How does a small protein hold a surface that is mostly positive charge, with a greasy ridge running through it? That is the problem posed by this site on the target, a transcriptional regulator from Streptomyces. Its arginines and lysines invite acidic partners, but a lone glutamate, Glu51, asks for the opposite charge. Nearby, a loop of proline and leucine offers no charge at all and can be covered only by shape and nonpolar contact. A binder has to satisfy all of these at once.

The binder here is a three-helix miniprotein of 67 residues. Everything below, structures and changes in binding alike, comes from a prediction model's computed view of the interface; nothing has been measured in a lab.

Target sequence: MAQRRHDPNVCGVTAAIAVIEGKWKTTLLWQLESGPHRPAELRRRVPGLTEKVLTQALREMEADGLVDRRVYDVLPLKTEYSLTPFGRDLAEALSPLSDWGHRRLDRLAHDAADTREATAS

Starting binder, the first parent sequence: SDELLAKAKARFDELAKNAKTVESLGKDLLTEYKKVVSENGLKGTVPGDILLDYAYDVYEAFKKANQ

The two are predicted to dock like this:
Amino acid sequence: MAQRRHDPNVCGVTAAIAVIEGKWKTTLLWQLESGPHRPAELRRRVPGLTEKVLTQALREMEADGLVDRRVYDVLPLKTEYSLTPFGRDLAEALSPLSDWGHRRLDRLAHDAADTREATAS
Amino acid sequence: SDELLAKAKARFDELAKNAKTVESLGKDLLTEYKKVVSENGLKGTVPGDILLDYAYDVYEAFKKANQ
Repeated sequence: MAQRRHDPNVCGVTAAIAVIEGKWKTTLLWQLESGPHRPAELRRRVPGLTEKVLTQALREMEADGLVDRRVYDVLPLKTEYSLTPFGRDLAEALSPLSDWGHRRLDRLAHDAADTREATAS
Repeated sequence: SDELLAKAKARFDELAKNAKTVESLGKDLLTEYKKVVSENGLKGTVPGDILLDYAYDVYEAFKKANQ
């Protein structure tokens, strides 16, 4: 249990952001929503994600209770990562924020198109 | 450590280079994986998982090349 999560001066939104901070954790949450994946599969699905960065992200996500490991003890052995119920709860809690973000992206695309039209006319 | 993982992966590559059969490679990779994780306290850890995942890819590549 991390003591920083019980800081009385940290709001719930700030605490949630701390768990998903960095370039890759939200992307990994979304990838894992589709089901269990091997580390190599995650890297193939996420261009630019290096092994070192993936290793550290998975360590942190496991420590935060977001992912589980499943080991297949037959040849060849392999390990898959999947979301815990808590990780799935977090992914679900992020949906409205994702929706807001997509609306912002649409707004930016619309504003860029309007600027081009105004300039051309 | 990054050096430890790199050394273990190189050992897996060497096993595949010298392998005669898919079955013998599978056994040798599993044995080597278990030795490395036991000796370095990596069983049940993400770095240990990365090694196993690498061994799996080595095994599958050899199997495909020898179909």

What happens when two mutations are made together, lysine 9 to histidine in the binder's helix 1 and tyrosine 56 to asparagine in its helix 3?

Result: the double mutant scores far below the parent sequence, which stays in place. In the parent, Lys9 forms a salt bridge with the target's Glu51, while Tyr56 lies against the target's Arg38, Pro76 and Lys78. The mutant has no reliable predicted placement, so its new contacts can't be read. Asparagine is smaller than tyrosine and has no ring, which probably leaves the proline poorly covered, but the two mutations are not separated here.

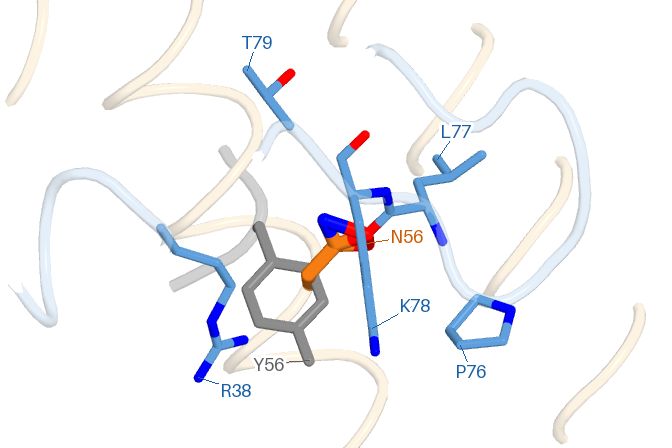
Tyrosine 56 to asparagine, near the target's Arg38, Pro76, Leu77, Lys78 and Thr79; old side chain gray, new one orange, target residues blue. Dashes in these pictures mark polar contacts in a single prediction; the discussion ignores those that don't recur across predictions.

What do threonine 45 to serine, in the loop before helix 3, and aspartate 53 to asparagine, in helix 3, do as a pair?

Result: computed binding goes up, and this mutant becomes the new parent sequence. Asp53 starts with a salt bridge to the target's Arg38 and a side-chain hydrogen bond to the backbone of Ala40. Asn53 gives up both, keeps its own backbone hydrogen bond to Arg38 and its contact with Pro39, and gains a hydrogen bond to Thr79. Residue 45 has only a light touch on the target, on Arg69 before and Arg59 after. The whole pose shifts too: Leu29 now meets Pro76, and the backbone of Gly44 hydrogen-bonds to Arg59. Asparagine is neutral but still polar, which may suit the new position; how much each mutation contributes is unknown.

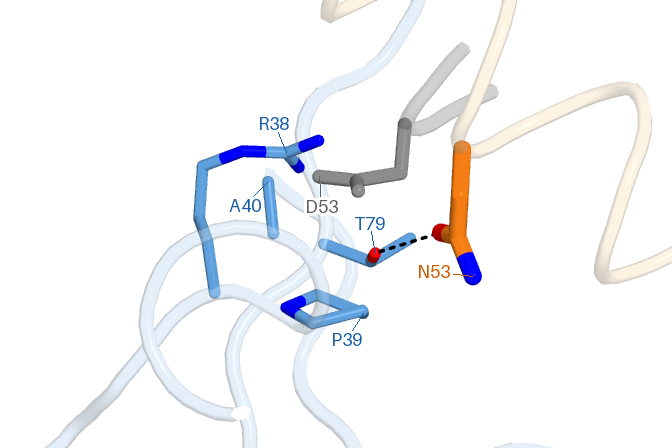
Aspartate 53 to asparagine, near the target's Arg38, Pro39, Ala40 and Thr79.

In helix 1, how does the binder respond to aspartate 2 to glutamine together with lysine 9 to histidine?

Result: this mutant scores far below the parent sequence, which is kept. Asp2 makes only slight contact with the target's Lys52 in this parent, whereas Lys9 holds its salt bridge to Glu51. With both changed, the model offers no dependable pose. Histidine is less reliably charged than lysine, so a weakened pairing with Glu51 is a plausible cause, though not an isolated one.

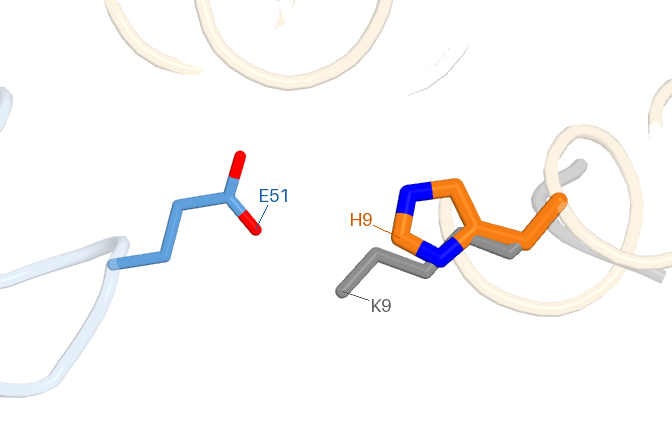
Lysine 9 to histidine, near the target's Glu51.

Can helix 3 take two valines, through asparagine 53 to valine and alanine 55 to valine?

Result: computed binding goes down by a large margin, and the parent sequence remains. Asn53 had a backbone hydrogen bond to the target's Arg38 and a hydrogen bond to Thr79; Val53 has neither and keeps only its contact with Pro39. Val55 does rest against Pro76, where Ala55 had little contact, but Leu29 loses its own hold on that proline. A likely factor is that valine's nonpolar side chain can't hydrogen-bond to Thr79. The share owed to residue 55 stays open.

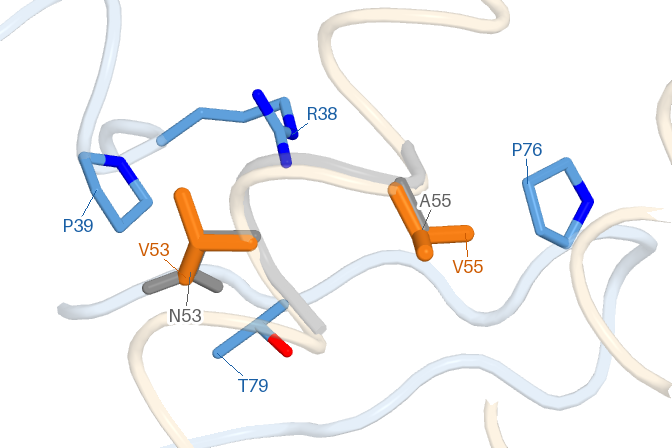
Asparagine 53 to valine and alanine 55 to valine, near the target's Arg38, Pro39, Pro76 and Thr79.

What if the neighboring helix 3 residues change, tyrosine 54 to isoleucine and alanine 55 to phenylalanine?

Result: the pair scores far below the parent sequence, so nothing is carried forward. Tyr54 has only a slight contact with the target's Glu51, and Ala55 a slight one with Pro76. The mutant's pose can't be trusted. Such small starting contacts don't explain so large a drop, and the two mutations can't be told apart.

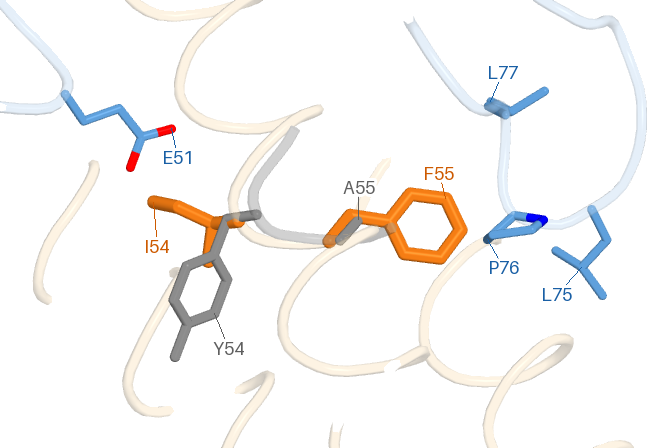
Tyrosine 54 to isoleucine and alanine 55 to phenylalanine, near the target's Glu51, Leu75, Pro76 and Leu77.

And tyrosine 54 to methionine, made alone?

Result: far below the parent sequence again, and the parent stands. This single mutation shows that residue 54 matters to the prediction, even though Tyr54 only grazes the target's Glu51. With no dependable pose for Met54, the contacts don't say why.

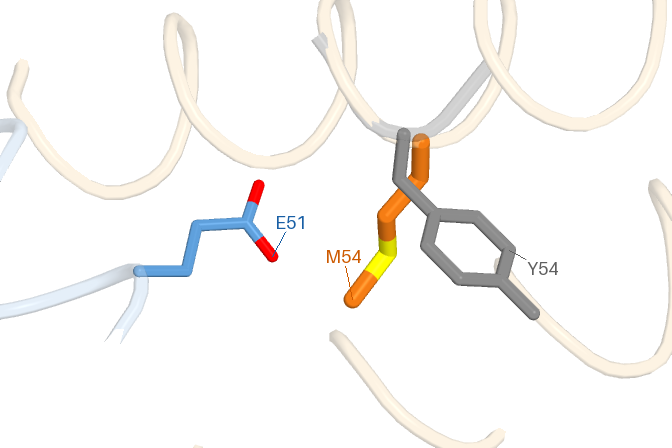
Tyrosine 54 to methionine, near the target's Glu51.

What follows from serine 45 to glutamate in the loop, paired with tyrosine 56 to alanine in helix 3?

Result: computed binding goes down sharply, and the parent sequence is unchanged. Glu45 touches the target's Arg59 as lightly as Ser45 did. At residue 56, the tyrosine's contacts with Arg38 and Pro76 disappear; Ala56 sits near Leu77 and Lys78, and its backbone hydrogen-bonds to Arg38. Leu29 moves from Pro76 to Leu77, while Leu30 and Leu52 lose Leu77. Alanine is probably too small to cover what tyrosine covers, though the glutamate may also play a part.

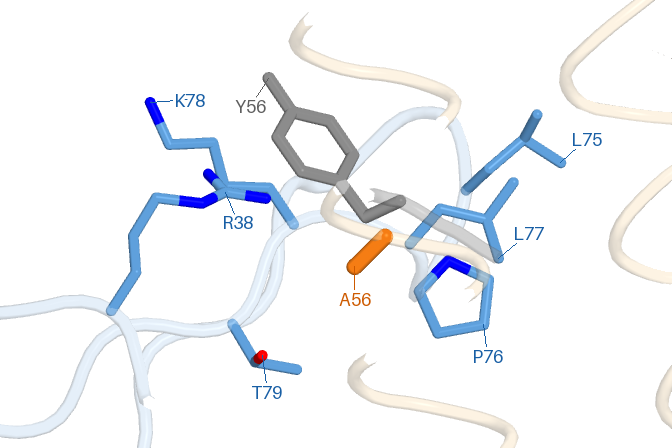
Tyrosine 56 to alanine, near the target's Arg38, Leu75, Pro76, Leu77, Lys78 and Thr79.

What does tyrosine 56 to phenylalanine do, a mutation that keeps the ring and removes the hydroxyl?

Result: this mutant scores far below the parent sequence, which is retained. Yet Phe56 still lies against the target's Arg38, Pro76 and Lys78, and even adds Leu77. The hydroxyl is the only group removed, so it presumably matters, but no listed contact shows how.

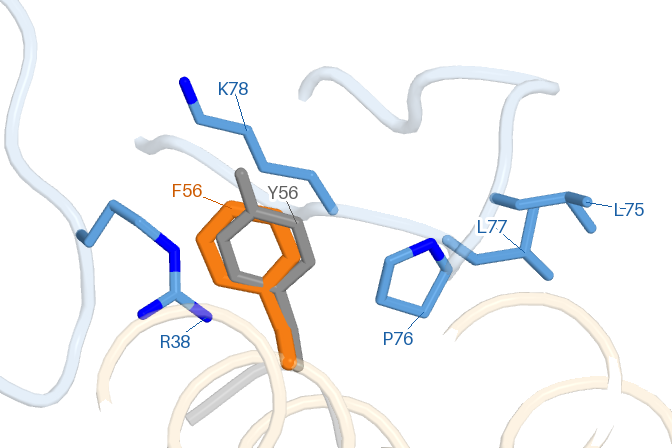
Tyrosine 56 to phenylalanine, near the target's Arg38, Leu75, Pro76, Leu77 and Lys78.

How does helix 3 fare with aspartate 49 to asparagine and isoleucine 50 to valine?

Result: computed binding goes far down, and the parent sequence holds its place. Asp49 forms salt bridges with the target's Arg59 and Arg69, and Ile50 sits against Glu51, Lys52 and Thr55. In the mutant the binder adopts a different pose, and neither residue keeps a steady contact. Asparagine has no charge to pair with the arginines, a reasonable suspect, but the valine came with it.

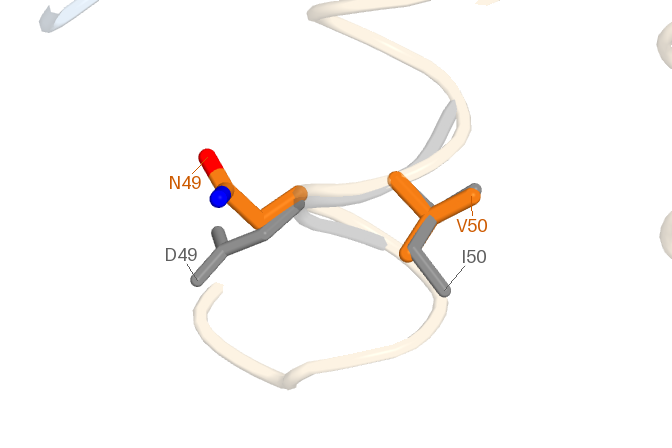
Aspartate 49 to asparagine and isoleucine 50 to valine, with the old binder laid onto the new pose; no target residue is close enough to be drawn.

Does trimming a side chain in helix 3, leucine 52 to alanine, change anything?

Result: computed binding holds about level, and the parent sequence is kept. Leu52 rests on the target's Leu77 and Thr79, while Ala52 hardly reaches Leu77. Asn53 also loses its hydrogen bond to Thr79. In exchange, the binder's Tyr33 and Tyr56 both move onto Leu77, which may make up for the smaller side chain.

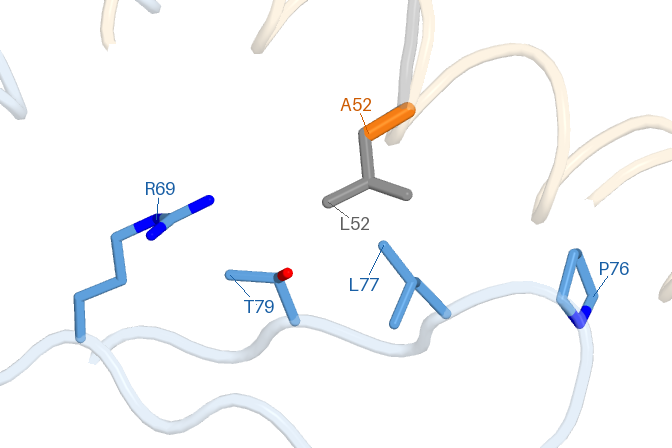
Leucine 52 to alanine, near the target's Arg69, Pro76, Leu77 and Thr79.

What does an acid bring to the loop before helix 3, with glycine 44 to aspartate?

Result: the mutant scores above the parent sequence and replaces it. The backbone hydrogen bond from residue 44 to the target's Arg59 is kept, and the new side chain adds a salt bridge to the same arginine. Opposite charges attract, and as this mutation is made alone, the predicted gain belongs to it.

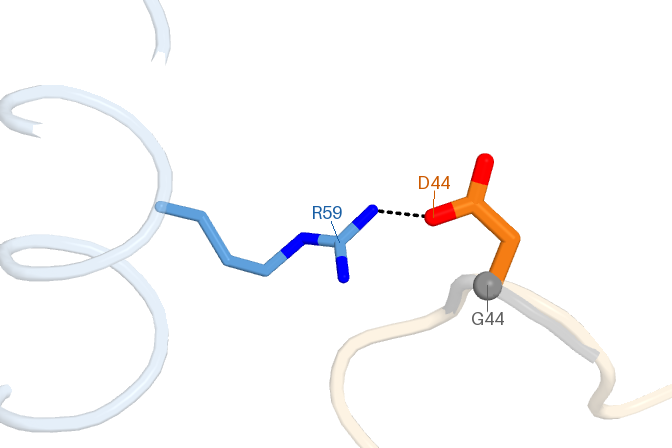
Glycine 44 to aspartate, near the target's Arg59.

Can two charged positions become aromatic, lysine 9 to tyrosine in helix 1 and aspartate 49 to tyrosine in helix 3?

Result: far below the parent sequence, which stays. Before the change, Lys9 pairs with the target's Glu51, and Asp49 pairs with Arg59 and Arg69 while touching Thr55. The mutant has no pose worth reading. Tyrosine is normally uncharged, so both sets of salt bridges are presumably lost; which loss weighs more isn't shown.

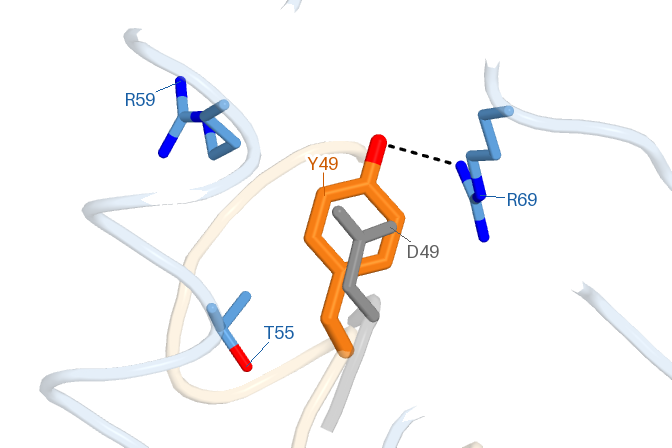
Aspartate 49 to tyrosine, near the target's Thr55, Arg59 and Arg69.

Among so many basic residues, how does tyrosine 56 to glutamate do?

Result: computed binding goes down by a wide margin, and the parent sequence remains. On paper Glu56 looks busy: a salt bridge with the target's Arg38, hydrogen bonds to the side chain and backbone of Thr79, and contact with Leu77 and Lys78. What disappears is the tyrosine's contact with Pro76, and Leu29 leaves that proline as well. Asn53 also loses its hydrogen bond to Thr79. A charged side chain is probably a poor cover for proline, whatever it gains elsewhere.

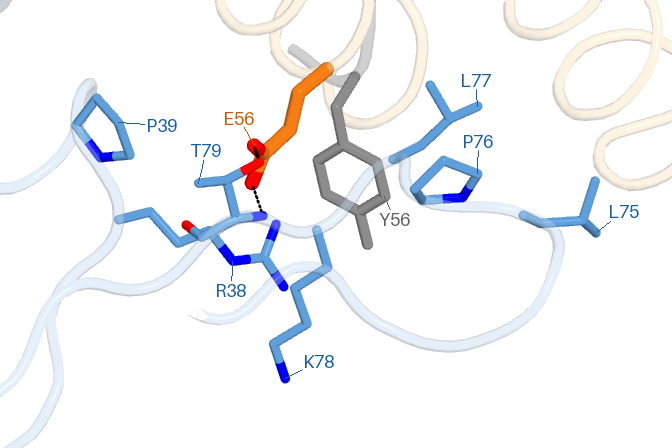
Tyrosine 56 to glutamate, near the target's Arg38, Pro39, Leu75, Pro76, Leu77, Lys78 and Thr79.

What if asparagine 53 to aspartate restores the original acid while tyrosine 56 to alanine shortens its neighbor on helix 3?

Result: the mutant scores below the parent sequence, a plain loss, and is set aside. Asp53 recovers its salt bridge with the target's Arg38 and its side-chain hydrogen bond to the backbone of Ala40, but the one to Thr79 goes. Ala56 reaches only Leu77, Leu29 leaves Pro76, and the pose shifts. The small alanine again seems unable to replace the tyrosine's coverage, though the two mutations remain entangled.

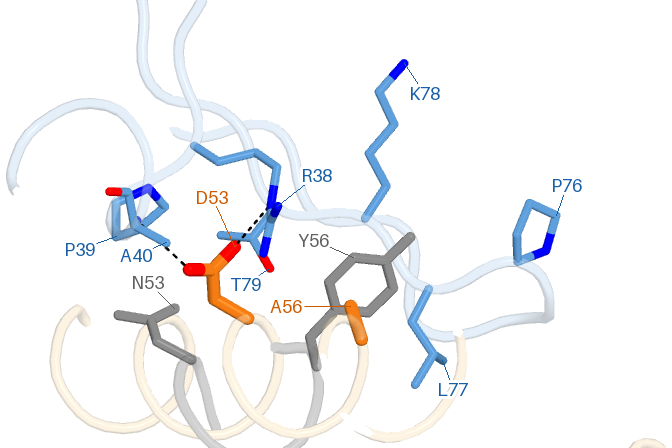
Asparagine 53 to aspartate and tyrosine 56 to alanine, near the target's Arg38, Pro39, Ala40, Pro76, Leu77, Lys78 and Thr79.

Is a longer amide acceptable, with asparagine 53 to glutamine?

Result: this single mutation scores far below the parent sequence, which is kept. Gln53 still touches the target's Pro39, but its hydrogen bond goes to Thr55 instead of Thr79. The chemical group is the same and the side chain longer, so length is the likely problem.

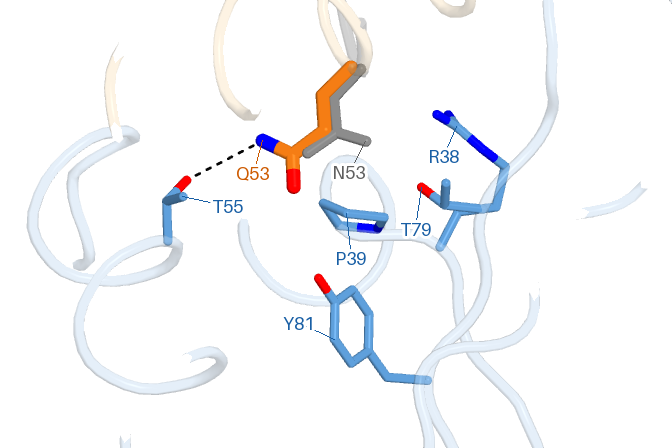
Asparagine 53 to glutamine, near the target's Arg38, Pro39, Thr55, Thr79 and Tyr81.

What do two glutamines do, through aspartate 2 to glutamine in helix 1 and leucine 30 to glutamine in helix 2?

Result: computed binding goes up, and this mutant becomes the parent sequence. Asp2 loses a salt bridge with the target's Lys52, and Gln2 finds no steady partner. Gln30 stays against Leu75, Pro76 and Leu77, as Leu30 did, and its side chain adds a hydrogen bond to the backbone of Leu77. Lys27 and Tyr59 each lose contact with Leu75. Glutamine can both cover a surface and hydrogen-bond, which may favor it at residue 30, but the gain belongs to the pair.

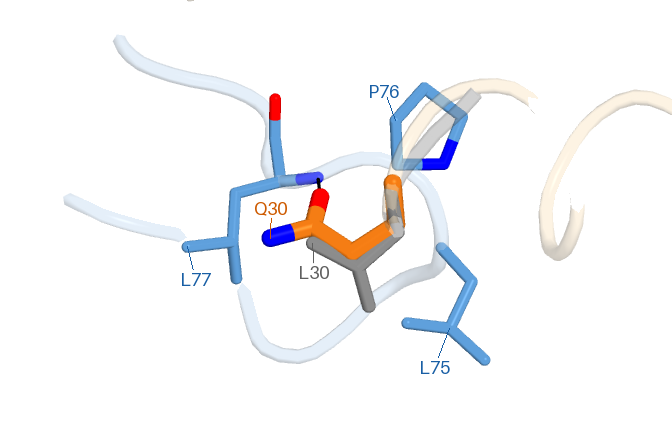
Leucine 30 to glutamine, near the target's Leu75, Pro76 and Leu77.

How does the binder take serine 45 to tyrosine in the loop, alongside tyrosine 56 to serine in helix 3?

Result: the double mutant scores far below the parent sequence, which stands. Ser45 has little contact with the target's Arg59, while Tyr56 covers Arg38, Pro76 and Lys78. No trustworthy pose emerges. Serine is too small to offer tyrosine's coverage, a likely contributor, though the bulky new Tyr45 can't be ruled out.

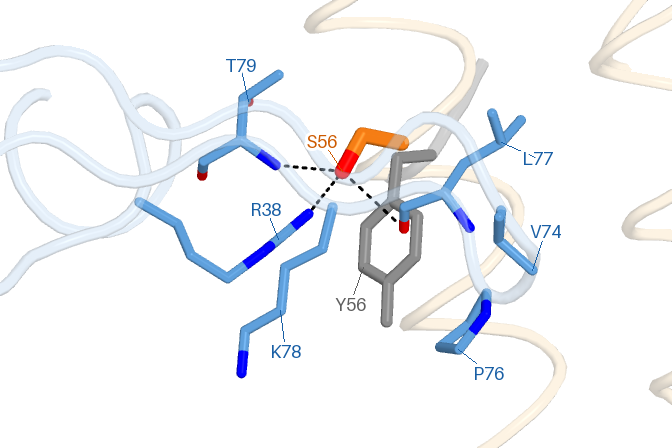
Tyrosine 56 to serine, near the target's Arg38, Val74, Pro76, Leu77, Lys78 and Thr79.

The best design overall is therefore the mutant that brought in Gln2 and Gln30, which also carries Asp44, Ser45 and Asn53. It scores far above the starting binder, with a confidently predicted interface.

Final binder: SQELLAKAKARFDELAKNAKTVESLGKDLQTEYKKVVSENGLKDSVPGDILLNYAYDVYEAFKKANQ

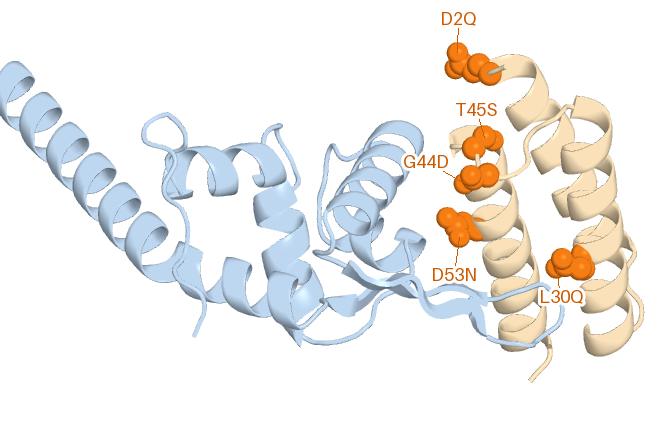
The whole final complex, target pale blue and binder pale orange, with the side chains that differ from the start shown as orange spheres.

What does this target want from a binder? The predictions favor a tyrosine at residue 56, lying across the target's Arg38, Pro76 and Lys78. Phenylalanine and glutamate each score far lower there on their own, and every pair containing alanine, serine or asparagine at that position also loses. Tyr54 is worth keeping too, though its contacts don't reveal its role.

Against the target's arginines, the predictions favor acids in the right places: Asp44 for Arg59, on the evidence of a single mutation, and Asp49 for Arg59 and Arg69, with more doubt because its replacements always came with others. Lys9 opposite Glu51 carries the same doubt. More acid is not always better, since Glu56 gains a salt bridge and still scores far lower.

At residue 53, a short polar side chain is favored. Asparagine outscores the longer glutamine directly, while the comparisons with aspartate and valine involve second mutations. Gln30 looks well suited to the proline-leucine loop, but it was tested only together with Gln2. Residue 52 is more forgiving, as leucine and alanine score about the same. The things to avoid, as far as these predictions go, are uncovering Pro76, removing charges that already have partners, and judging a mutation by its number of contacts alone.